The site on this bacterial DNA cytosine methyltransferase posed a mixed chemical problem. Its largely helical surface set small alanines beside charged and polar side chains, so a binder had to cover nonpolar ground while accommodating groups that are costly to strip of water. All structures and binding outcomes described here came from computation rather than measurement.

The target sequence was: MKPILIGCEESQTICKAFRAAGFQAYSCDLLPTRGYPEWHYQANIMDVIPTRQWGLIILHPVCTAMAVSGNRWYGRGMPLHHKREQAIAWTVKLWELAKKHGNRVALENPVSVIFKHLPNVFYLQPHDHGHGETKKTGFALHNLEPLKPTNKVTGREQRIWKMPPSGTRKRDRSATYPGVAAAIVDQWGKCLI

The starting binder, a nanobody, was: DVQLQESGGGSVQAGGSLTLSCTASGLDVSLSILGWYRQAPGKERELIATITGSGVASYKDSVQGRFIITRDNTGDNTKSTVTLQMNRLKPEDTAVYYCNTYNLITQKRTWGQGTRVTVSS

Folding the sequences together gives this model.
């Protein structure tokens, strides 16, 4: 079984979930992990990807310049638009490198202009807001099927998709919701068996 | 608080079968990965089988095809029973077997007390 790489994941949320399910998963981030350092590459993701052929690569690149919520600063004609262009270019390069070294690839971002440049996109709503605000998470896919919210236990799939990270809403940027991690392990992990 | 109750250990001749059971309560069933570990005397505890909330099973190579893990999520979302059917047992399967849960929300593990399995040649 080929190993799994979770890029740009300091938290090890997905890495730990795959490890708990018996998969050989590694995390990668420029920051150290608060989890298990023996499963973590503290390194540039661009340097780690080509070190081996991965069965699955899941990427969580920084979205600051690309998220549509930042259009007032990074949109066309705005002072920081050049940073959006740089982020798009870097992320496309990351995606192409991952496809070269991964049998199956997913890239996660919020609602983001990056998805105009990547294939096989789907969206899901991983958390519940009492304010009526919709927060979507997007995935671009290579050799993966979209995650389905349906499972055999009715009603609970909505709660899984909407649970916040760590039970508090500290930051959205790098946190993976527990329900999304569970779905990834179940549905994409099955493809690696 | 997650509580684990293990049963089913014992002694058996080589080639025999045993079934281990573990009832887990106080958990979010869909967000918990259940599994079995074992520890032979003088060796480190090793993962042998896991099963996700939706029933996806994984096995260590040395038990693949001989052991079957199943999971029954009874009651509402708060209880599971995980079963390890161990067939064609070998003396090297002699160990203390531990039920384990991994909570995807808290990222914490809970361990059972252990149940001894002895396989005589």

Residues are numbered sequentially along each chain, not by an antibody scheme. Each round edited the parent sequence, meaning the best design up to that point, and was compared with it.

Round 1 made the edit T50Q in the binder's CDR2 loop, where threonine had rested on target A21 and hydrogen-bonded to its backbone. Predicted engagement of the target waned sharply. The variant could not be placed reliably, perhaps because the longer glutamine could not reproduce so close a hydrogen bond.

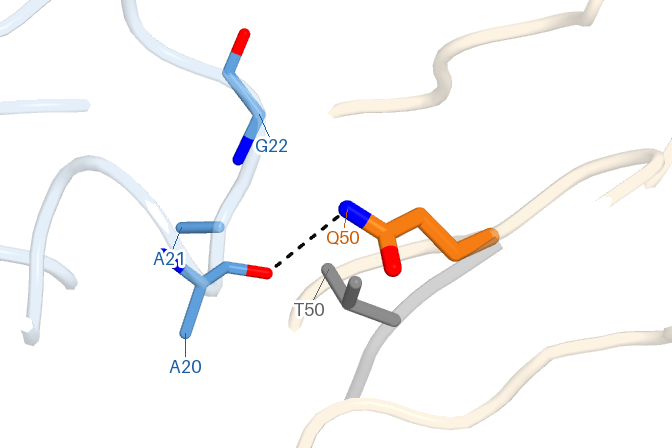
T50Q near target A20, A21 and G22, with the old side chain gray, the new one orange and target residues blue. Each close-up shows one of several predicted models, with close polar atoms joined by dashes; a bond that most other predictions lack is treated as absent in the text.

Round 2 tested L104R in CDR3, whose leucine had lain against target A17 and A182. The variant was predicted to bind more loosely than the parent sequence. No dependable binding geometry emerged; the alanines presumably offered nothing to offset a buried charge.

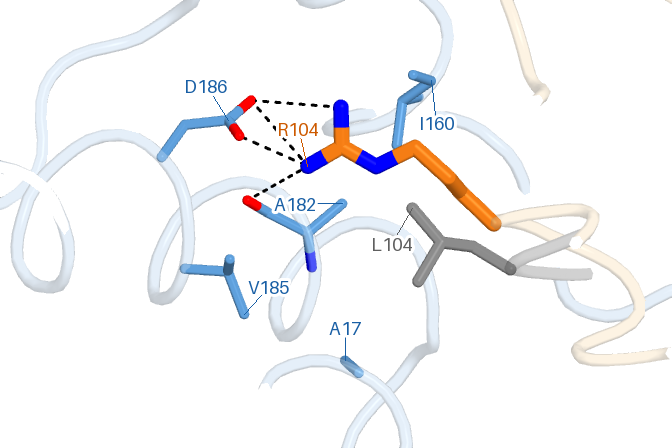
L104R near target A17, A182, V185 and D186.

Round 3 introduced V56Q in CDR2, where valine had only grazed target D186, K190 and I193. The binder's modelled hold was stronger, and the edit was carried forward. Glutamine settled against D186 and K190, probably helped by its reach and an amide suited to charged neighbours. Elsewhere, binder L31 gained contact with target P178, while binder N77 stopped leaning on target R156.

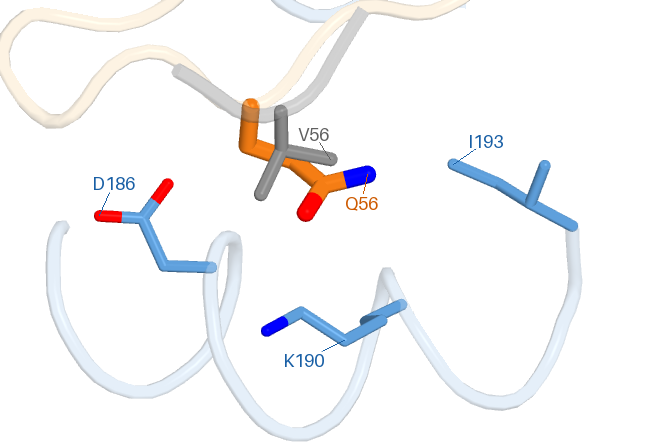
V56Q near target D186, K190 and I193.

Round 4 combined D28G and S30A in CDR1 with Y102F in CDR3. Binder D28, initially salt-bridged to target R159, now lacked a consistent partner; S30 had brushed target I160, and Y102 had covered target K16 and A20. Computed engagement waned. The binder shifted, with G28 skimming target I160, A30 skimming target E157, and F102 adding target A17 to its contacts. Binder Q107 lost its hydrogen bond to target T13, a possible cost that could not be assigned to one edit.

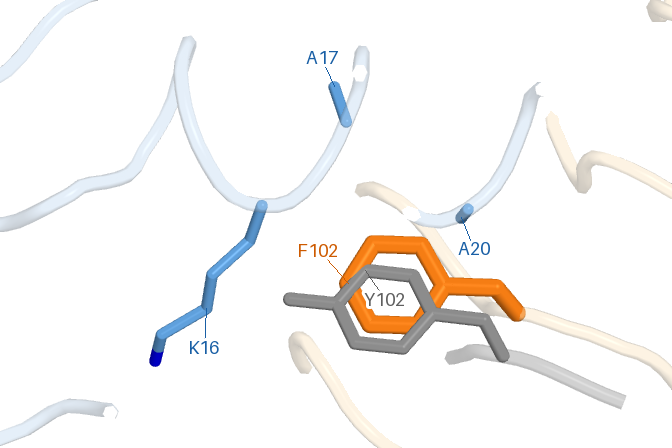
Y102F near target K16, A17 and A20.

Round 5 joined S30A to the CDR3 edits Q107N and R109K. Binder S30 had lightly touched target I160, Q107 had hydrogen-bonded to target T13 and K16, and R109 had rested on target A20. Binding was predicted to be far looser, and placement was uncertain. The shorter asparagine may have missed its partners, though that edit was not isolated.

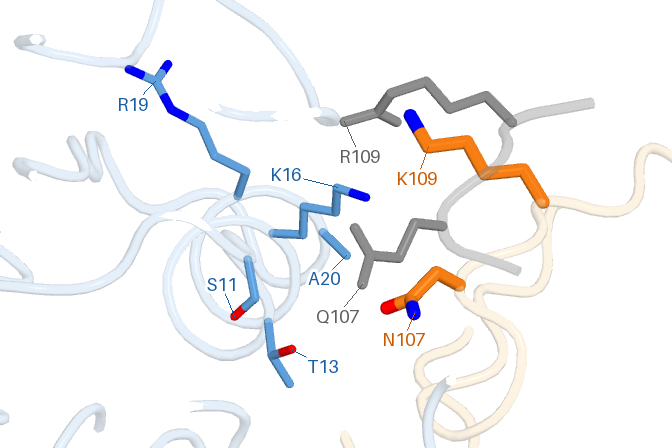
Q107N and R109K near target T13, K16, R19 and A20.

Round 6 applied I33Y in CDR1 with L104Y and I105L in CDR3. Binder I33 had contacted target A20 and A21, L104 target A17 and A182, and I105 target P178. The modelled hold was much weaker, with no trustworthy arrangement of the complex. The tyrosines plausibly crowded the alanine surface, although any of the edits could have contributed.

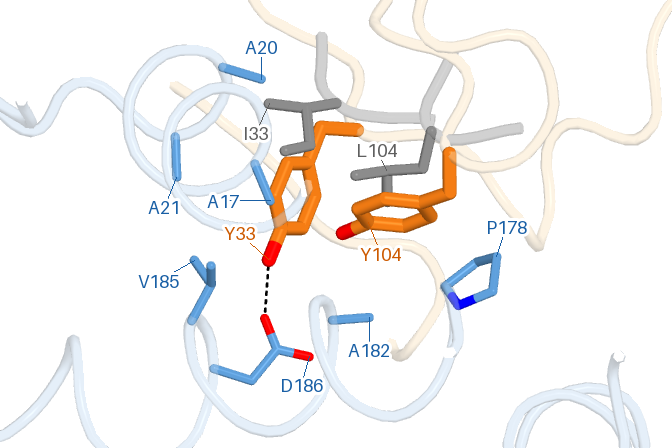
I33Y and L104Y near target A17, A20, A21 and A182.

Round 7 tested D28I, replacing a CDR1 aspartate that had no stable target contact. Predicted engagement intensified, and this variant became the parent sequence. Isoleucine lay against target I160, suggesting that a nonpolar contact had usefully replaced an idle charge. Binder L104 also exchanged contact with target A17 for A181.

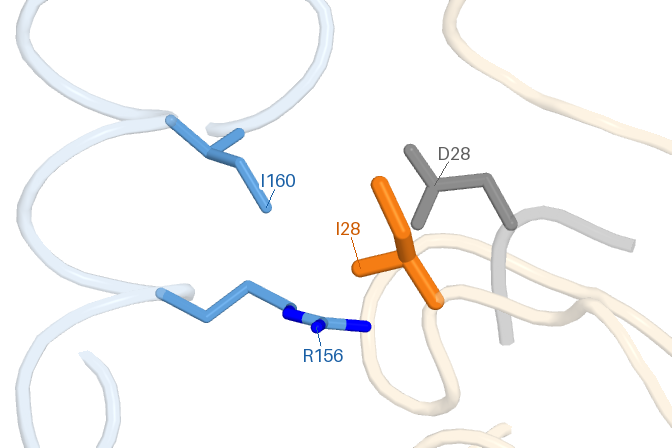
D28I near target R156 and I160.

Round 8 combined I33T, Q56A and L104R. Binder I33 had covered target A20 and A21, and L104 target A181 and A182; Q56 had hydrogen-bonded to the target backbone at V185 and K190. The variant was expected to bind far more loosely and could not be positioned with confidence. Polar groups facing the alanines and the removal of the glutamine amide were both plausible causes.

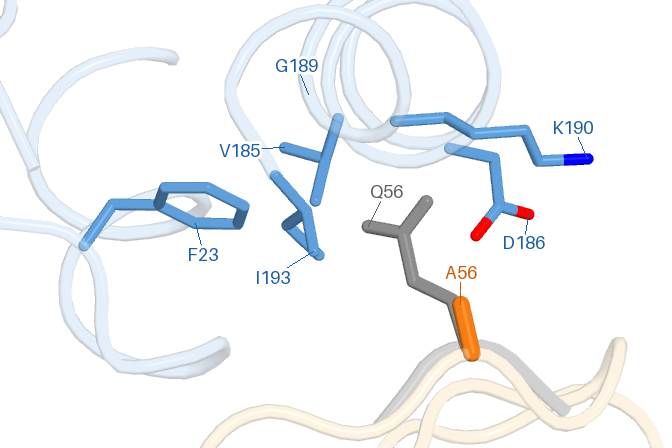
Q56A near target V185, K190 and I193, with the variant laid onto the earlier design's pose.

Round 9 made the single edit I33V, again at the residue covering target A20 and A21. The binder's computed hold was much weaker, and no reliable complex emerged. Valine is only one methylene smaller, which suggested that this contact depended on isoleucine's reach as well as its nonpolar character.

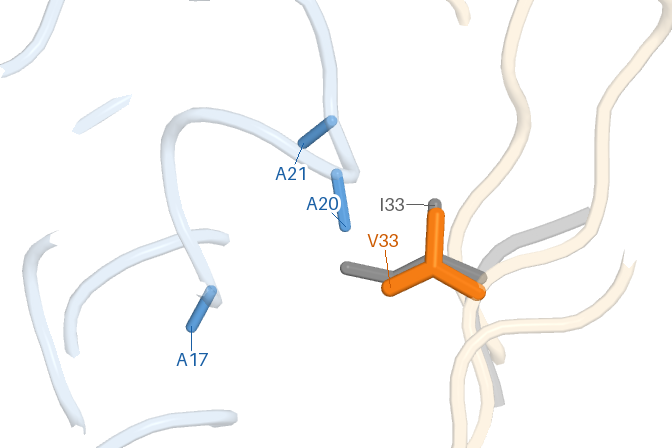
I33V near target A17, A20 and A21.

Round 10 introduced L27E, Y102D and R109Y. Binder L27 in CDR1 had no regular partner, Y102 had lain on target K16 and A20, and R109 had grazed A20. Predicted engagement fell steeply. The binder adopted a different pose, in which D102 formed a salt bridge with target K16 and a hydrogen bond with target Y36, while Y109 hydrogen-bonded to K16. These polar links apparently could not replace the original fit.

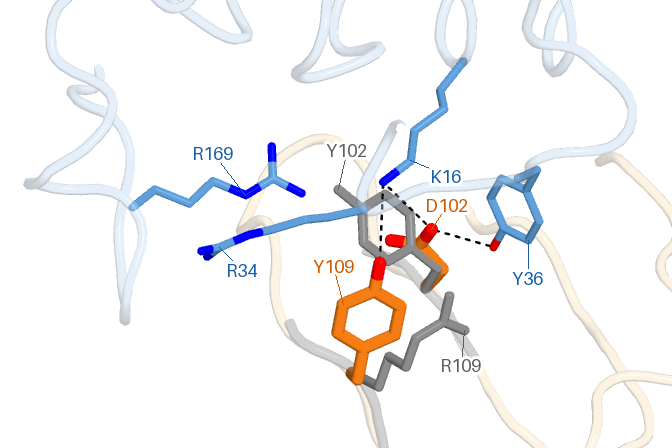
Y102D and R109Y near target K16 and Y36, with the old binder laid onto the new pose.

Round 11 tested L27I, L31G and R109K. Binder L27 had made no lasting contact, L31 had skimmed target P178, G179 and A182, and R109 had brushed target A20. Binding was predicted to be looser than for the parent sequence. Neither I27 nor K109 engaged the target consistently, and G31 only grazed target I160. Glycine may have loosened CDR1, but the contacts gave no clear explanation.

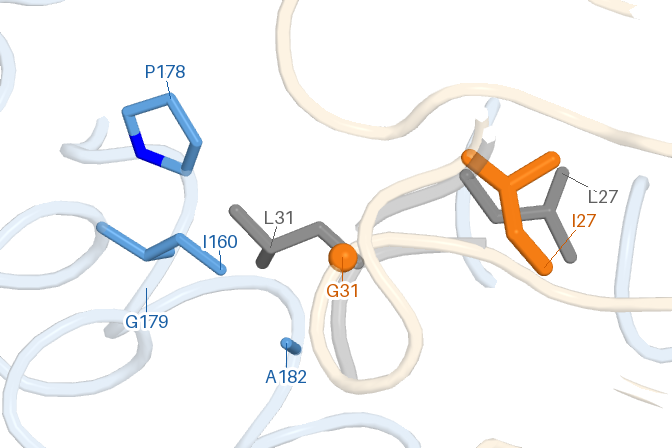
L31G and L27I with target I160, P178, G179 and A182.

Round 12 applied I33W to the isoleucine over target A20 and A21. The modelled hold was far weaker. Tryptophan kept those contacts and also reached target A17, A182 and V185, while binder L104 lost target A181. The wider coverage did not explain the result; the large ring may have strained a closely fitted region.

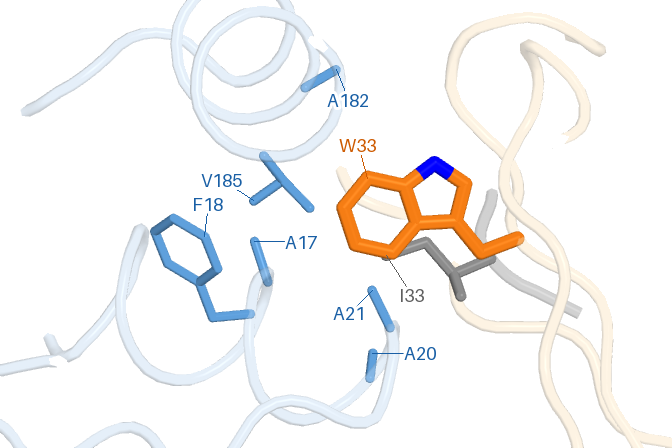
I33W near target A17, A20, A21, A182 and V185.

Round 13 combined S54K and the reversion Q56V in CDR2 with I105Y. Binder S54 had hydrogen-bonded to target D186, Q56 had bonded to the target backbone and leaned on K190 and I193, and I105 had touched target P178. Computed engagement intensified, and all three edits were retained. K54 and V56 both lay against target D186. Y105 spread across target M163, S166 and P178, with a backbone hydrogen bond to S166, and binder framework residue N77 gained a hydrogen bond to target E157. A positive charge near D186 or the broader tyrosine surface could have helped, but this round did not separate them.

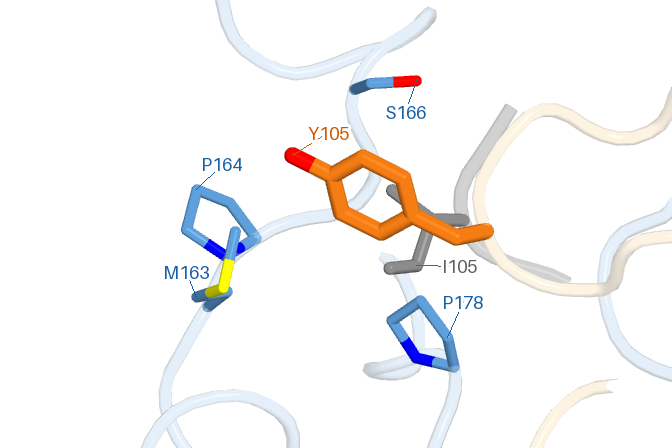
I105Y near target M163, P164, S166 and P178.

Round 14 tested Y105V, replacing the tyrosine that spanned target M163, S166 and P178. Predicted binding was about on par with the parent sequence, which was kept. Valine retained only P178, and binder S30 lost a hydrogen bond to target E157. The tyrosine's extra contacts therefore seemed dispensable, arguing against crediting it alone for the preceding gain.

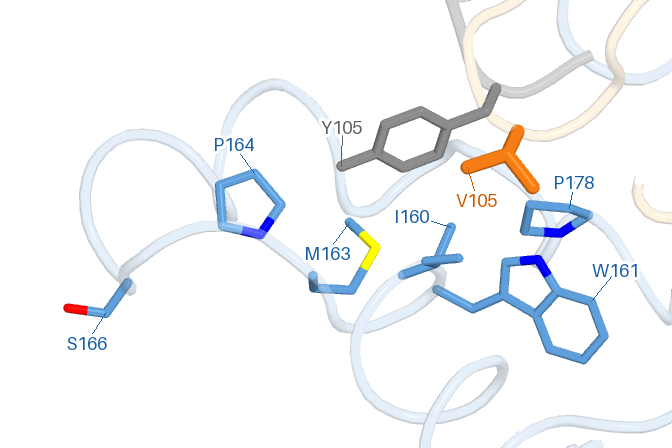
Y105V near target M163, S166 and P178.

Round 15 made the edit L34M at a CDR1 position without sustained target contact. The binder's modelled hold was essentially unchanged, and the edit was not adopted. Methionine likewise found no partner. Losses elsewhere, including the bond from binder Q107 to target T13, appeared to be tolerated.

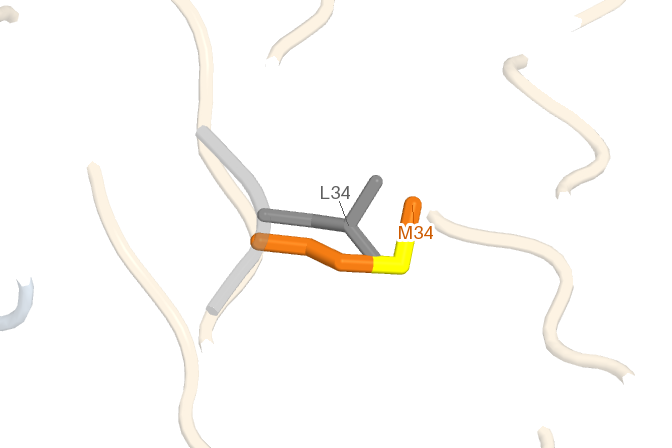
L34M, with no target residue close enough to be drawn.

Round 16 combined S30R, T50Q and V56A. Binder S30 had hydrogen-bonded to target E157 and T50 to the backbone of target A21, while V56 had rested on target D186. Predicted engagement dropped sharply, leaving no credible placement. T50Q was a likely contributor given its effect alone, although the other edits may have added to the loss.

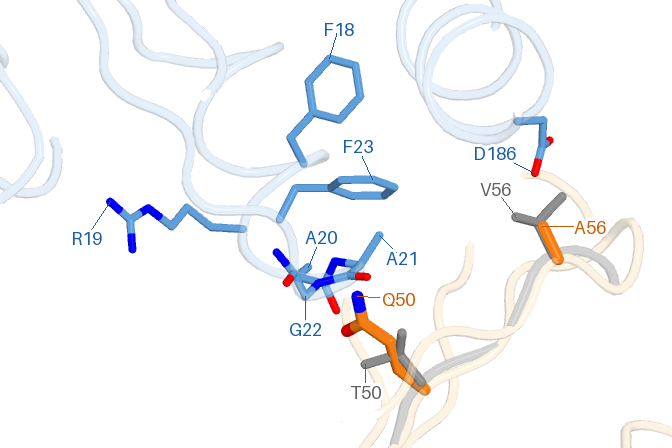
T50Q and V56A near target A21 and D186, with the variant laid onto the earlier design's pose.

Round 17 repeated L104R in the current parent sequence, where leucine again lay on target A17 and A182. Binding was expected to be far looser, and the variant's position remained unresolved. As in round 2, a long, charged side chain seemed ill suited to this nonpolar patch.

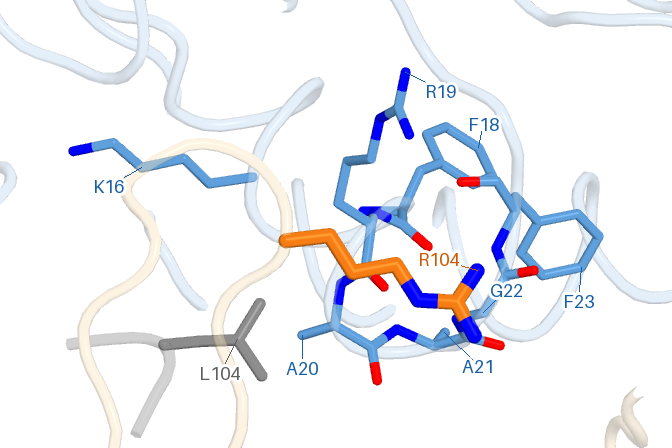
L104R with target K16, R19, A20 and A21, the variant being laid onto the earlier design's pose.

The best design overall came from round 13: DVQLQESGGGSVQAGGSLTLSCTASGLIVSLSILGWYRQAPGKERELIATITGKGVASYKDSVQGRFIITRDNTGDNTKSTVTLQMNRLKPEDTAVYYCNTYNLYTQKRTWGQGTRVTVSS

It differed from the start by D28I, S54K and I105Y, position 56 having returned to valine. Its predicted binding was far better than that of the starting nanobody, and its interface was modelled with confidence.

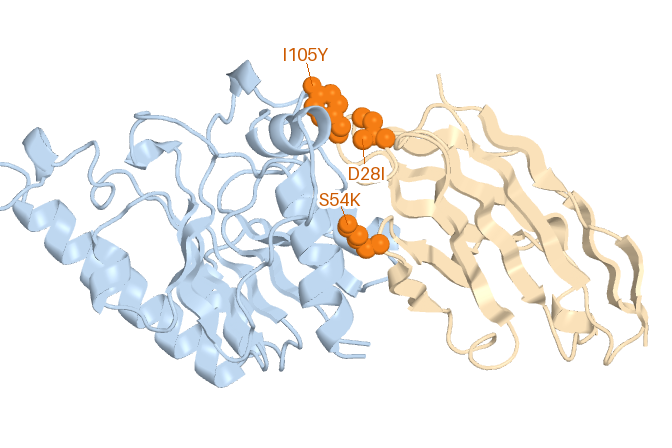
The final complex, with the target pale blue, the binder pale orange and side chains that differ from the start as orange spheres.

Taken together, the predictions favored closely fitted aliphatic side chains over the target's alanines: binder I33 on A20 and A21, and binder L104 on A17 and A182. Around this core, they favored keeping the binder's compact T50 at the backbone of target A21, Y102 over target K16 and A20, and Q107 within hydrogen-bonding reach of target T13 and K16, although Y102 and Q107 were changed only alongside other edits. Target D186 was met by a hydrogen bond from binder T52, flanked by K54 and V56.

The edges allowed more choice. Either tyrosine or valine served at binder position 105 over target P178, and both glutamine and valine appeared at position 56 in improved designs. Isoleucine was preferred to aspartate at position 28, though in the final complex it was binder L31 that covered target I160, with binder S30 and N77 hydrogen-bonding to target E157. The predictions disfavored arginine at binder position 104, glutamine at 50, and either shrinking or enlarging I33, even when the larger side chain touched more of the target.